The target is ribonuclease VapC from Alphaproteobacteria.

Target sequence: MILLDTNVVSEPIRRHPDNRVLDWLDAQAIESLYLSTISLAELLLGAEILPVGRRRAALVAALEQQIADLFGDRIIPFDIAAAEAYAKVVVRARTQGHTISIADGQIAGVAAANKLRIASRDELPFRAAGLVVINPWKHEA

Starting minibinder: MISLSELYKAMKEAFEDYGDSSESIDEKFKYLKEFLEVALKEGKITEGEYKFFLFLISRKYLYIIQVEERERRRRRR

Folding the sequences together gives this model.
């Protein structure tokens, strides 16, 4: 069971996606993939910055419905348990001399509280937080 | 089965190799959705894969519209 960092879920839509990430995603059972509400917020932000109107409203609603349909109960909130884990994992990373962004720290907290592995391009902050990290950019078919 | 690599090719042909009109982008988005619906009916993808691919093409469509909107605003300044 794997929590996806935003960079992993966004790779397929980039101009020149890395085939190793595409192959890694193809190899996963979709039911094993988890999304945090922090990553959800990042995904929705893009739609909300369009000009107010029917097109924006339709796109926001469609994206919200698609994410809900895809992940369902595999969207994991940043709740009280995640907040408690956040404090511990951020201190752990800082003690090892690693800067961790607020968003990455919150994602790490969600993963730690729910005993999830994390898939991310950015291994070092999450490893310093004490997580098991998968880097799809290092996947070999 | 349809892979992410095959989906990426379809998205590139529809979005990145096509003109700059948002209306033509809307038509290509509709085509890709219909492509996924047919693939699902033919058993070439699972329901889970259908949902994932639909999510990806929707995000790509949104990204292209955002880029076009920023460029339109720059030209009006």
């Amino acid at each position: 069971m794997i929590l996806l960092d935003t960079n992993v879920v966004s790779e397929p839509i980039r101009r020149h996606p890395d085939n190793r990430v595409l192959d890694w995603l193809d190899a996963q059972a979709i039911e094993s993939l988890y999304l945090s509400t922090i990553s959800l917020a990042e995904l929705l932000l893009g739609a909300e910055i369009l000009p107010v109107g029917r097109r924006r409203a339709a796109l926001v609603a469609a994206l919200e419905q698609q994410i809900a349909d895809l992940f369902g109960d595999r969207i994991i909130p940043f709740d009280i348990a995640a907040a408690e884990a956040y404090a511990k994992v951020v201190v752990r990373a800082r003690t090892q001399g690693h800067t961790i962004s607020i968003a990455d720290g919150q994602i790490a907290g969600v993963a730690a509280a729910n005993k999830l592995r994390i898939a991310s391009r950015d291994e070092l902050p999450f490893r310093a937080a004490g997580l098991v990290v998968i880097n799809p950019w290092k996947h070999e078919a | 089965m349809i892979s992410l690599s095959e989906l990426y090719k379809a998205m590139k042909e529809a979005f990145e190799d096509y003109g700059d009109s948002s209306e033509s982008i809307d038509e290509k988005f509709k085509y890709l959705k219909e492509f996924l619906e047919v693939a699902l009916k033919e058993g070439k993808i699972t329901e889970g894969e259908y949902k994932f691919f639909l999510f990806l093409i929707s995000r790509k469509y949104l990204y292209i519209i955002q880029v076009e909107e920023r460029e339109r605003r720059r030209r009006r300044r």

All structures and binding outcomes here are computed predictions, not measurements.

The likely effect of p.Leu4Glu with p.Phe55Ala is far weaker binding than for the parent (the best design so far, here the starting one). In the parent, binder Leu4 on helix 1 lies against target Leu22, Leu25 and Asp26, while Phe55 on helix 3 sits among target Val9, Leu63, Ile67 and Leu70. The mutant cannot be placed reliably. A charge beside leucines and the loss of a large hydrophobic ring could each be costly, and both edits are dropped.

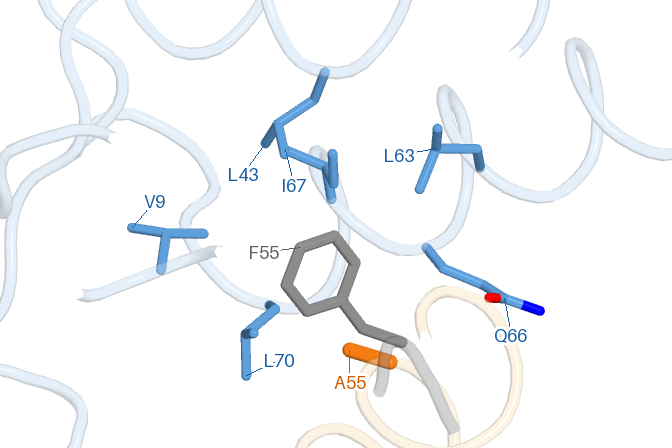
The p.Phe55Ala site, with the old side chain gray, the new one orange, and target residues including Val9, Ile67 and Leu70 blue. Each close-up shows one of several predicted models, with close polar atoms joined by dashes; the text counts only contacts that most of the models share.

Binding-wise, the mutant with p.Leu4Thr and p.Lys60Arg is predicted to be severely impaired. Binder Lys60, on helix 3, normally rests against target Ile13 and hydrogen-bonds to its backbone. No dependable complex emerges, so the cause is uncertain: threonine offers the target's leucines less nonpolar surface than Leu4, and arginine's broad tip may fit poorly beside Ile13. The parent stays.

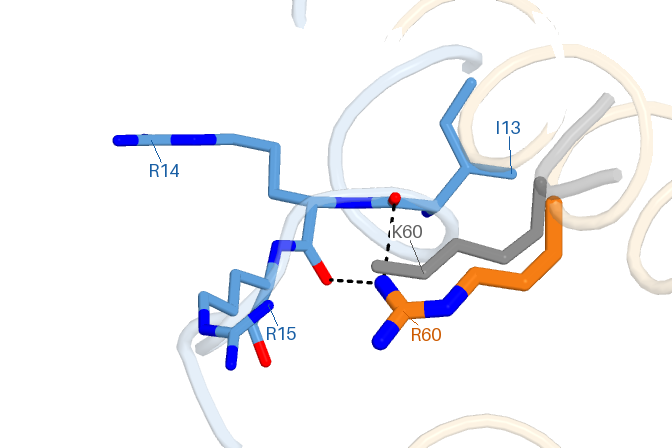
Binder edit p.Lys60Arg beside target Ile13, Arg14 and Arg15.

The binder bearing p.Glu49Pro and p.Arg59Asp is expected to stick far worse than the parent. On the parent's helix 3, Glu49 meets target Ile30, and Arg59 hydrogen-bonds to target Ser10 while lying along Ile13, Leu43 and Leu63. The mutant's placement is unresolved. Proline may disturb the helix, or aspartate may hold a charge too close to hydrophobic side chains. Neither edit is kept.

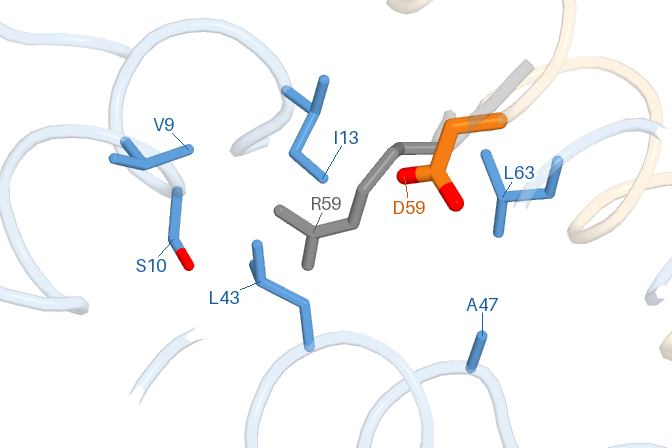
Binder edit p.Arg59Asp with target Ser10, Ile13, Leu43 and Leu63.

With p.Met11Tyr and p.Phe52Val in place, predicted binding is much weaker than for the parent. Binder Met11 on helix 1 only grazes target Pro12, whereas Phe52 on helix 3 leans on target Leu25 and Leu70. Valine may be too short to reach those leucines, or tyrosine too bulky for its site, but there is no trustworthy model to decide between them. The mutant is set aside.

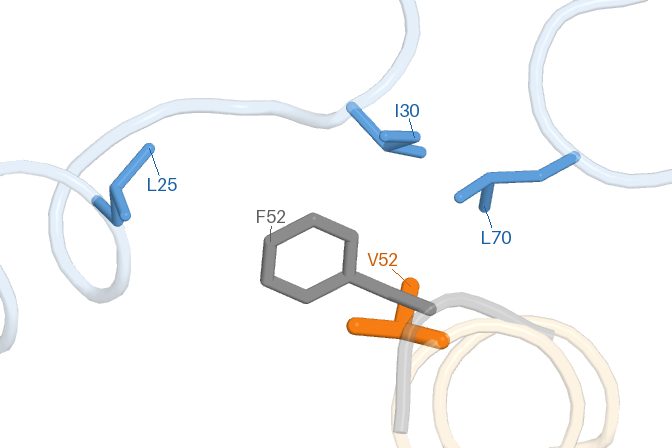
Binder edit p.Phe52Val near target Leu25, Ile30 and Leu70.

The likely effect of p.Asp26Glu with p.Arg59Gln is that binding gets neither stronger nor weaker. On binder helix 2, Glu26 preserves the salt bridge to target Arg55. Binder Gln59 stays against target Ile13 but gives up the Ser10 hydrogen bond and the Leu43 and Leu63 contacts. Elsewhere, binder Tyr61 loses its hydrogen bond to target Arg55. A positive charge at position 59 thus seems dispensable, though the parent is retained.

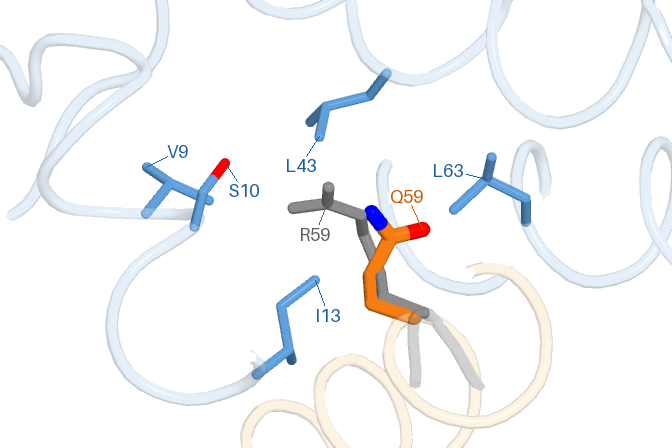
Binder edit p.Arg59Gln among target Ser10, Ile13, Leu43 and Leu63.

Binding-wise, the mutant with p.Lys12Asn and p.Tyr63Gln is predicted to be improved. Neither original residue contacts the target steadily. Binder Asn12 on helix 1 now brushes target Arg14 and Pro17, and Gln63 on helix 3 just reaches target Ile13. Binder Leu62 gains contact with target Gly46, yet binder Leu4 and Tyr8 lose hydrogen bonds to the target. The contacts do not readily explain the gain. This mutant becomes the parent.

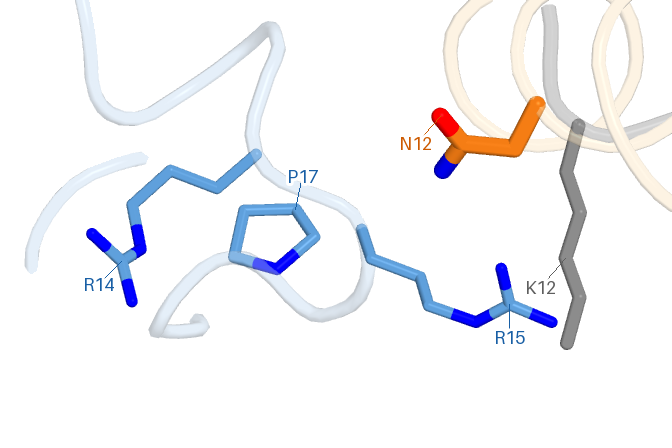
Binder edit p.Lys12Asn beside target Arg14, Arg15 and Pro17.

The binder bearing p.Phe55Gly and p.Arg59Tyr is modelled as sticking far worse than the parent. Where Phe55 nestles against target Val9, Ile67 and Leu70, glycine makes only glancing contact. Binder Tyr59 meets target Ile13, Leu43 and Ile67 and hydrogen-bonds to the Leu43 backbone instead of Ser10. The binder shifts, and its Phe52 leaves target Leu70. An unfilled hydrophobic patch is a plausible cause, although tyrosine may contribute. Both edits are discarded.

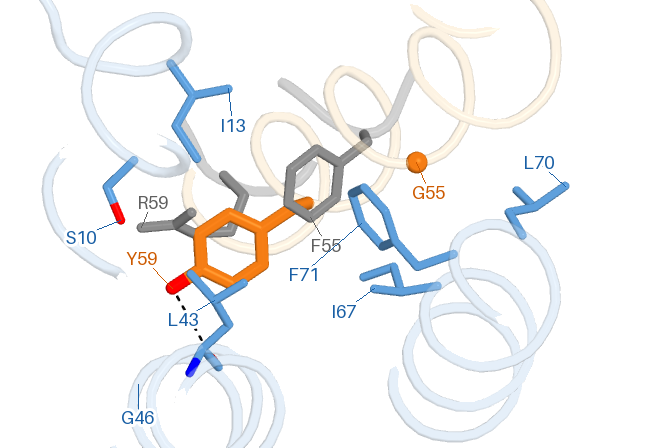
Binder edits p.Arg59Tyr and p.Phe55Gly with target Ile13, Leu43, Ile67 and Leu70.

With p.Phe52Gln and p.Leu62Val in place, computed binding is far weaker than for the parent. Both sites are on binder helix 3, where Phe52 covers target Leu70 and Leu62 fits against target Gly46, Ala47 and Leu50. The mutant finds no convincing position. Glutamine may be too polar for the first site, and valine may lack the reach to meet small residues at the second. The parent stands.

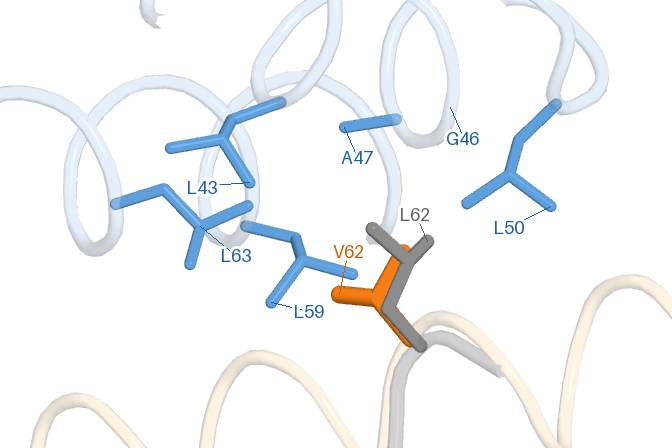
Binder edit p.Leu62Val laid onto the parent's pose, near target Gly46, Ala47 and Leu50.

The likely effect of p.Ser3Thr with p.Ile65Val is that binding gets stronger. On binder helix 3, the smaller Val65 keeps isoleucine's contacts with target Leu50 and Arg55. Thr3, in the binder's opening loop, lightly touches target Asp26, where serine has no steady partner. Neighbouring Leu4 regains contact with target Leu22 and Leu25 and its backbone hydrogen bond to target Asp26. Better seating of helix 1 may explain the gain, though neither edit can be credited alone. Both pass into the new parent.

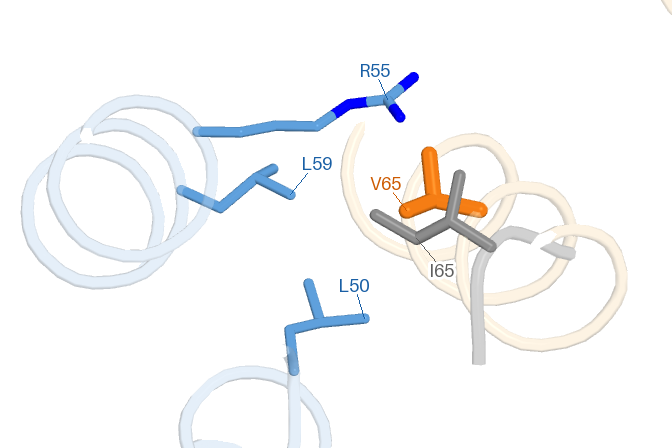
Binder edit p.Ile65Val with target Leu50, Arg55 and Leu59.

Binding-wise, the mutant with p.Leu54Glu and p.Leu56Tyr is predicted to be greatly impaired. On binder helix 3, Glu54 still lies against target Gln66. Tyr56 keeps leucine's contacts with target Pro12 and Ile13 and adds Val9, hydrogen-bonding to its backbone. However, binder Tyr8, Phe52 and Phe55 lose touch with target Arg15, Leu25 and Leu43, respectively. Accommodating the hydroxyl or the new charge may unsettle the surrounding interface. Neither edit goes forward.

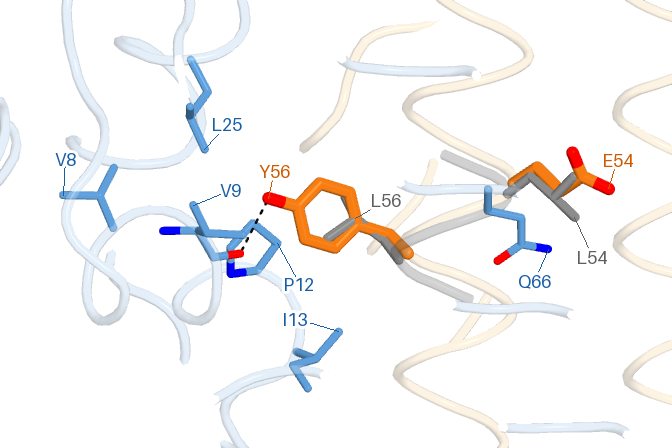
Binder edits p.Leu56Tyr and p.Leu54Glu with target Val9, Pro12, Ile13 and Gln66.

The binder bearing p.Asp26Glu and p.Glu68Asp is expected to stick about as well as the parent. Binder Glu26 again maintains the salt bridge to target Arg55, while the shorter Asp68 on helix 3 loses a faint contact with that arginine. Either acid appears to serve at position 26, perhaps because arginine is long and flexible. The parent is unchanged.

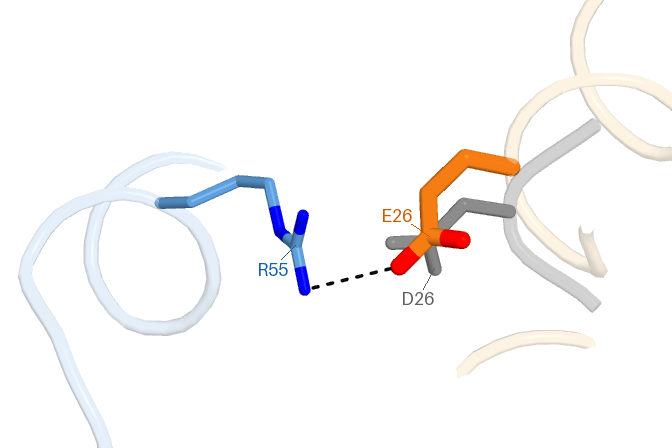
Binder edit p.Asp26Glu next to target Arg55.

With p.Tyr8Asn and p.Ser22Ala in place, predicted binding is stronger than for the parent. Binder Tyr8 on helix 1 lies over target Arg15 and Pro17 and hydrogen-bonds to the Arg15 backbone. Asn8 keeps the Pro17 contact but bonds to the backbones of target Pro12 and Arg14, while binder Asn12 takes over the Arg15 bond and binder Met11 settles against target Ile13. Small amides, which both donate and accept hydrogen bonds, seem well suited to this loop and the adjoining helix end. Ala22 on binder helix 2 only skims target Arg55, but may help by favoring a helix. This mutant becomes the parent.

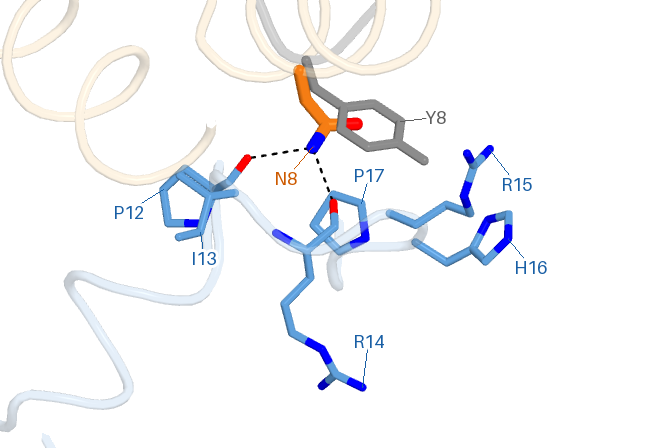
Binder edit p.Tyr8Asn along the target stretch from Pro12 to Pro17.

The likely effect of p.Glu16Arg with p.Leu56Phe is that binding stays about the same. Position 16 on binder helix 1 has no lasting target contact either way. Binder Phe56 retains target Pro12 and Ile13 and extends to Val9. A ring evidently can fit here, which suggests that the earlier Tyr56 mutant suffers from its hydroxyl or from Glu54 more than from ring size. The edits are not adopted.

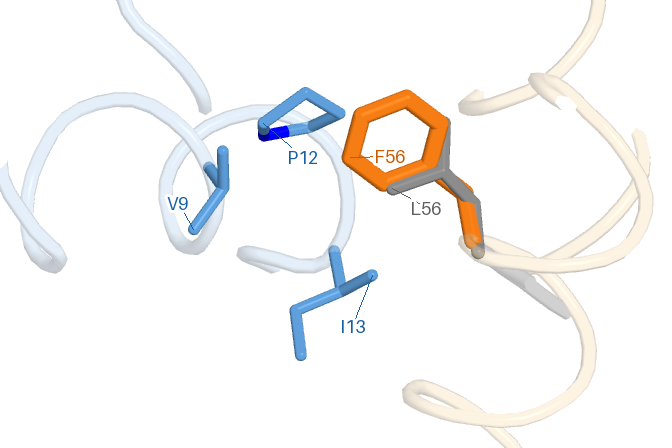
Binder edit p.Leu56Phe with target Val9, Pro12 and Ile13.

Binding-wise, the mutant with p.Ser5Thr and p.Asp26Tyr is predicted to be essentially unchanged. On binder helix 1, Thr5 turns serine's slight contact with target Asn19 into a hydrogen bond. Binder Tyr26 forfeits the salt bridge to target Arg55, which also loses its hydrogen bond to binder Tyr61 and has the like charge of binder Arg72 nearby. Either the salt bridge matters little or the new bond offsets its loss. The parent remains.

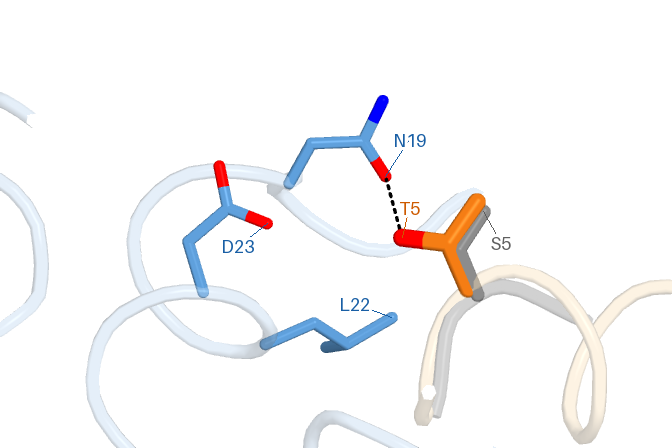
Binder edit p.Ser5Thr near target Asn19, Leu22 and Asp23.

The binder bearing p.Leu56Lys and p.Gln63Arg is expected to stick much worse than the parent. Binder Leu56 normally covers target Pro12 and Ile13, with binder Gln63 at the fringe of Ile13. No reliable arrangement is found for the mutant. Both edits bring positive charge toward a nonpolar spot that adjoins target Arg14 and Arg15, a plausible mismatch. Both are dropped.

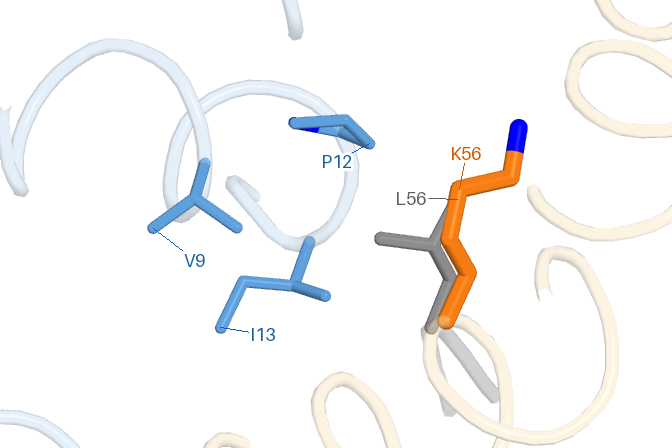
Binder edit p.Leu56Lys beside target Val9, Pro12 and Ile13.

With p.Phe52Met and p.Gln66Ser in place, computed binding is about the same as for the parent. Binder Met52 holds the contact with target Leu70, suggesting that a long nonpolar chain can replace the ring. Farther along helix 3, Ser66 lacks glutamine's hydrogen bond to the backbone of target Gly46, while binder Phe55 picks up target Leu63. With no net gain, the parent is kept.

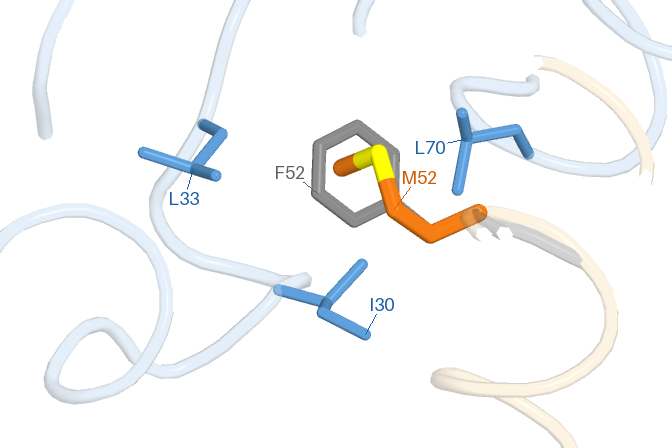
Binder edit p.Phe52Met with target Ile30, Leu33 and Leu70.

The likely effect of p.Ser5Leu with p.Phe55Leu is that binding gets neither stronger nor weaker. Binder Phe55 reaches target Val9, Leu43, Ile67 and Leu70, whereas Leu55 keeps only Ile67. Binder Leu5 lies more fully against target Asn19 and Leu22 than serine does, and binder Leu4 and Phe52 gain target Pro12 and Leu25, respectively. Leucine may supply enough hydrophobic bulk at position 55, or these gains may compensate. The parent is not replaced.

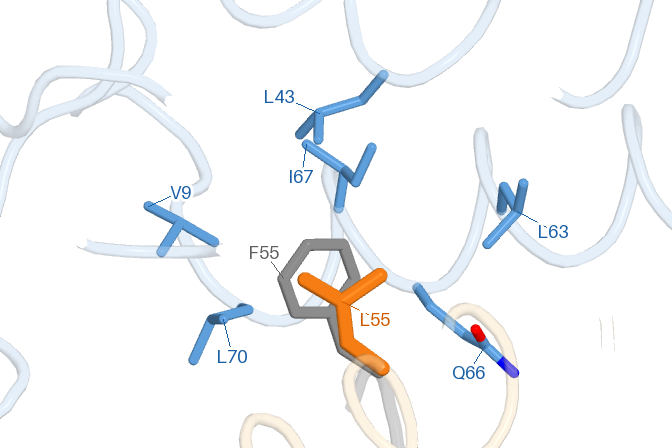
Binder edit p.Phe55Leu among target Val9, Leu43, Ile67 and Leu70.

The best design overall carries p.Ser3Thr, p.Tyr8Asn, p.Lys12Asn, p.Ser22Ala, p.Tyr63Gln and p.Ile65Val. It is predicted to bind far better than the starting minibinder, and its interface is modelled with confidence.

Final sequence: MITLSELNKAMNEAFEDYGDSAESIDEKFKYLKEFLEVALKEGKITEGEYKFFLFLISRKYLQIVQVEERERRRRRR

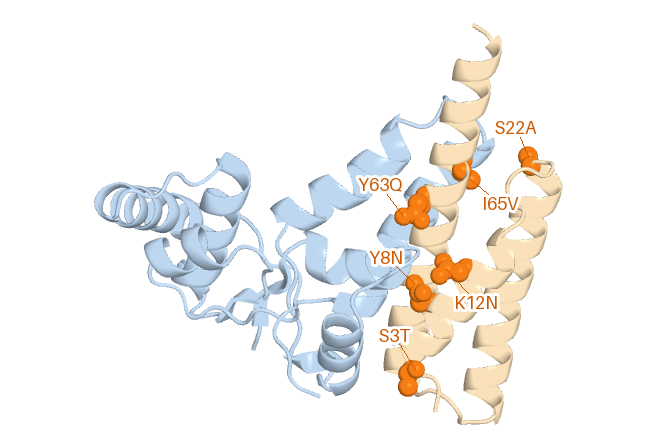
The whole final complex, with the target pale blue, the binder pale orange, and side chains that differ from the start as orange spheres.

The predictions favor a binder whose helix 3 lays a largely hydrophobic face across target Val9, Pro12, Ile13, Leu43, Leu50, Ile67 and Leu70. Binder positions 52, 55 and 56 suit sizeable nonpolar side chains: phenylalanine or methionine at 52, and phenylalanine or leucine at 55 and 56. Binder Leu62 and Val65 cover the area around target Leu50. Arginine at binder position 59 combines hydrogen bonding with nonpolar contact, although glutamine is tolerated. On helix 1, the favored arrangement has Leu4 against target Leu22 and Leu25, with asparagines at 8 and 12 bonding to the target backbone between Pro12 and Arg15. An acid at binder position 26 pairs with target Arg55 but appears replaceable, as does binder Gln66.

Because the edits come in pairs, the warnings are inferences. The predictions argue against tiny residues at binder position 55, valine or glutamine at 52, lysine or tyrosine at 56, aspartate or tyrosine at 59, and polar replacements for Leu4. Proline at 49, glutamate at 54, arginine at 60, valine at 62 and tyrosine at 11 are also suspect. Overall, they favor keeping the hydrophobic centre intact and refining its edges with small or neutral polar side chains.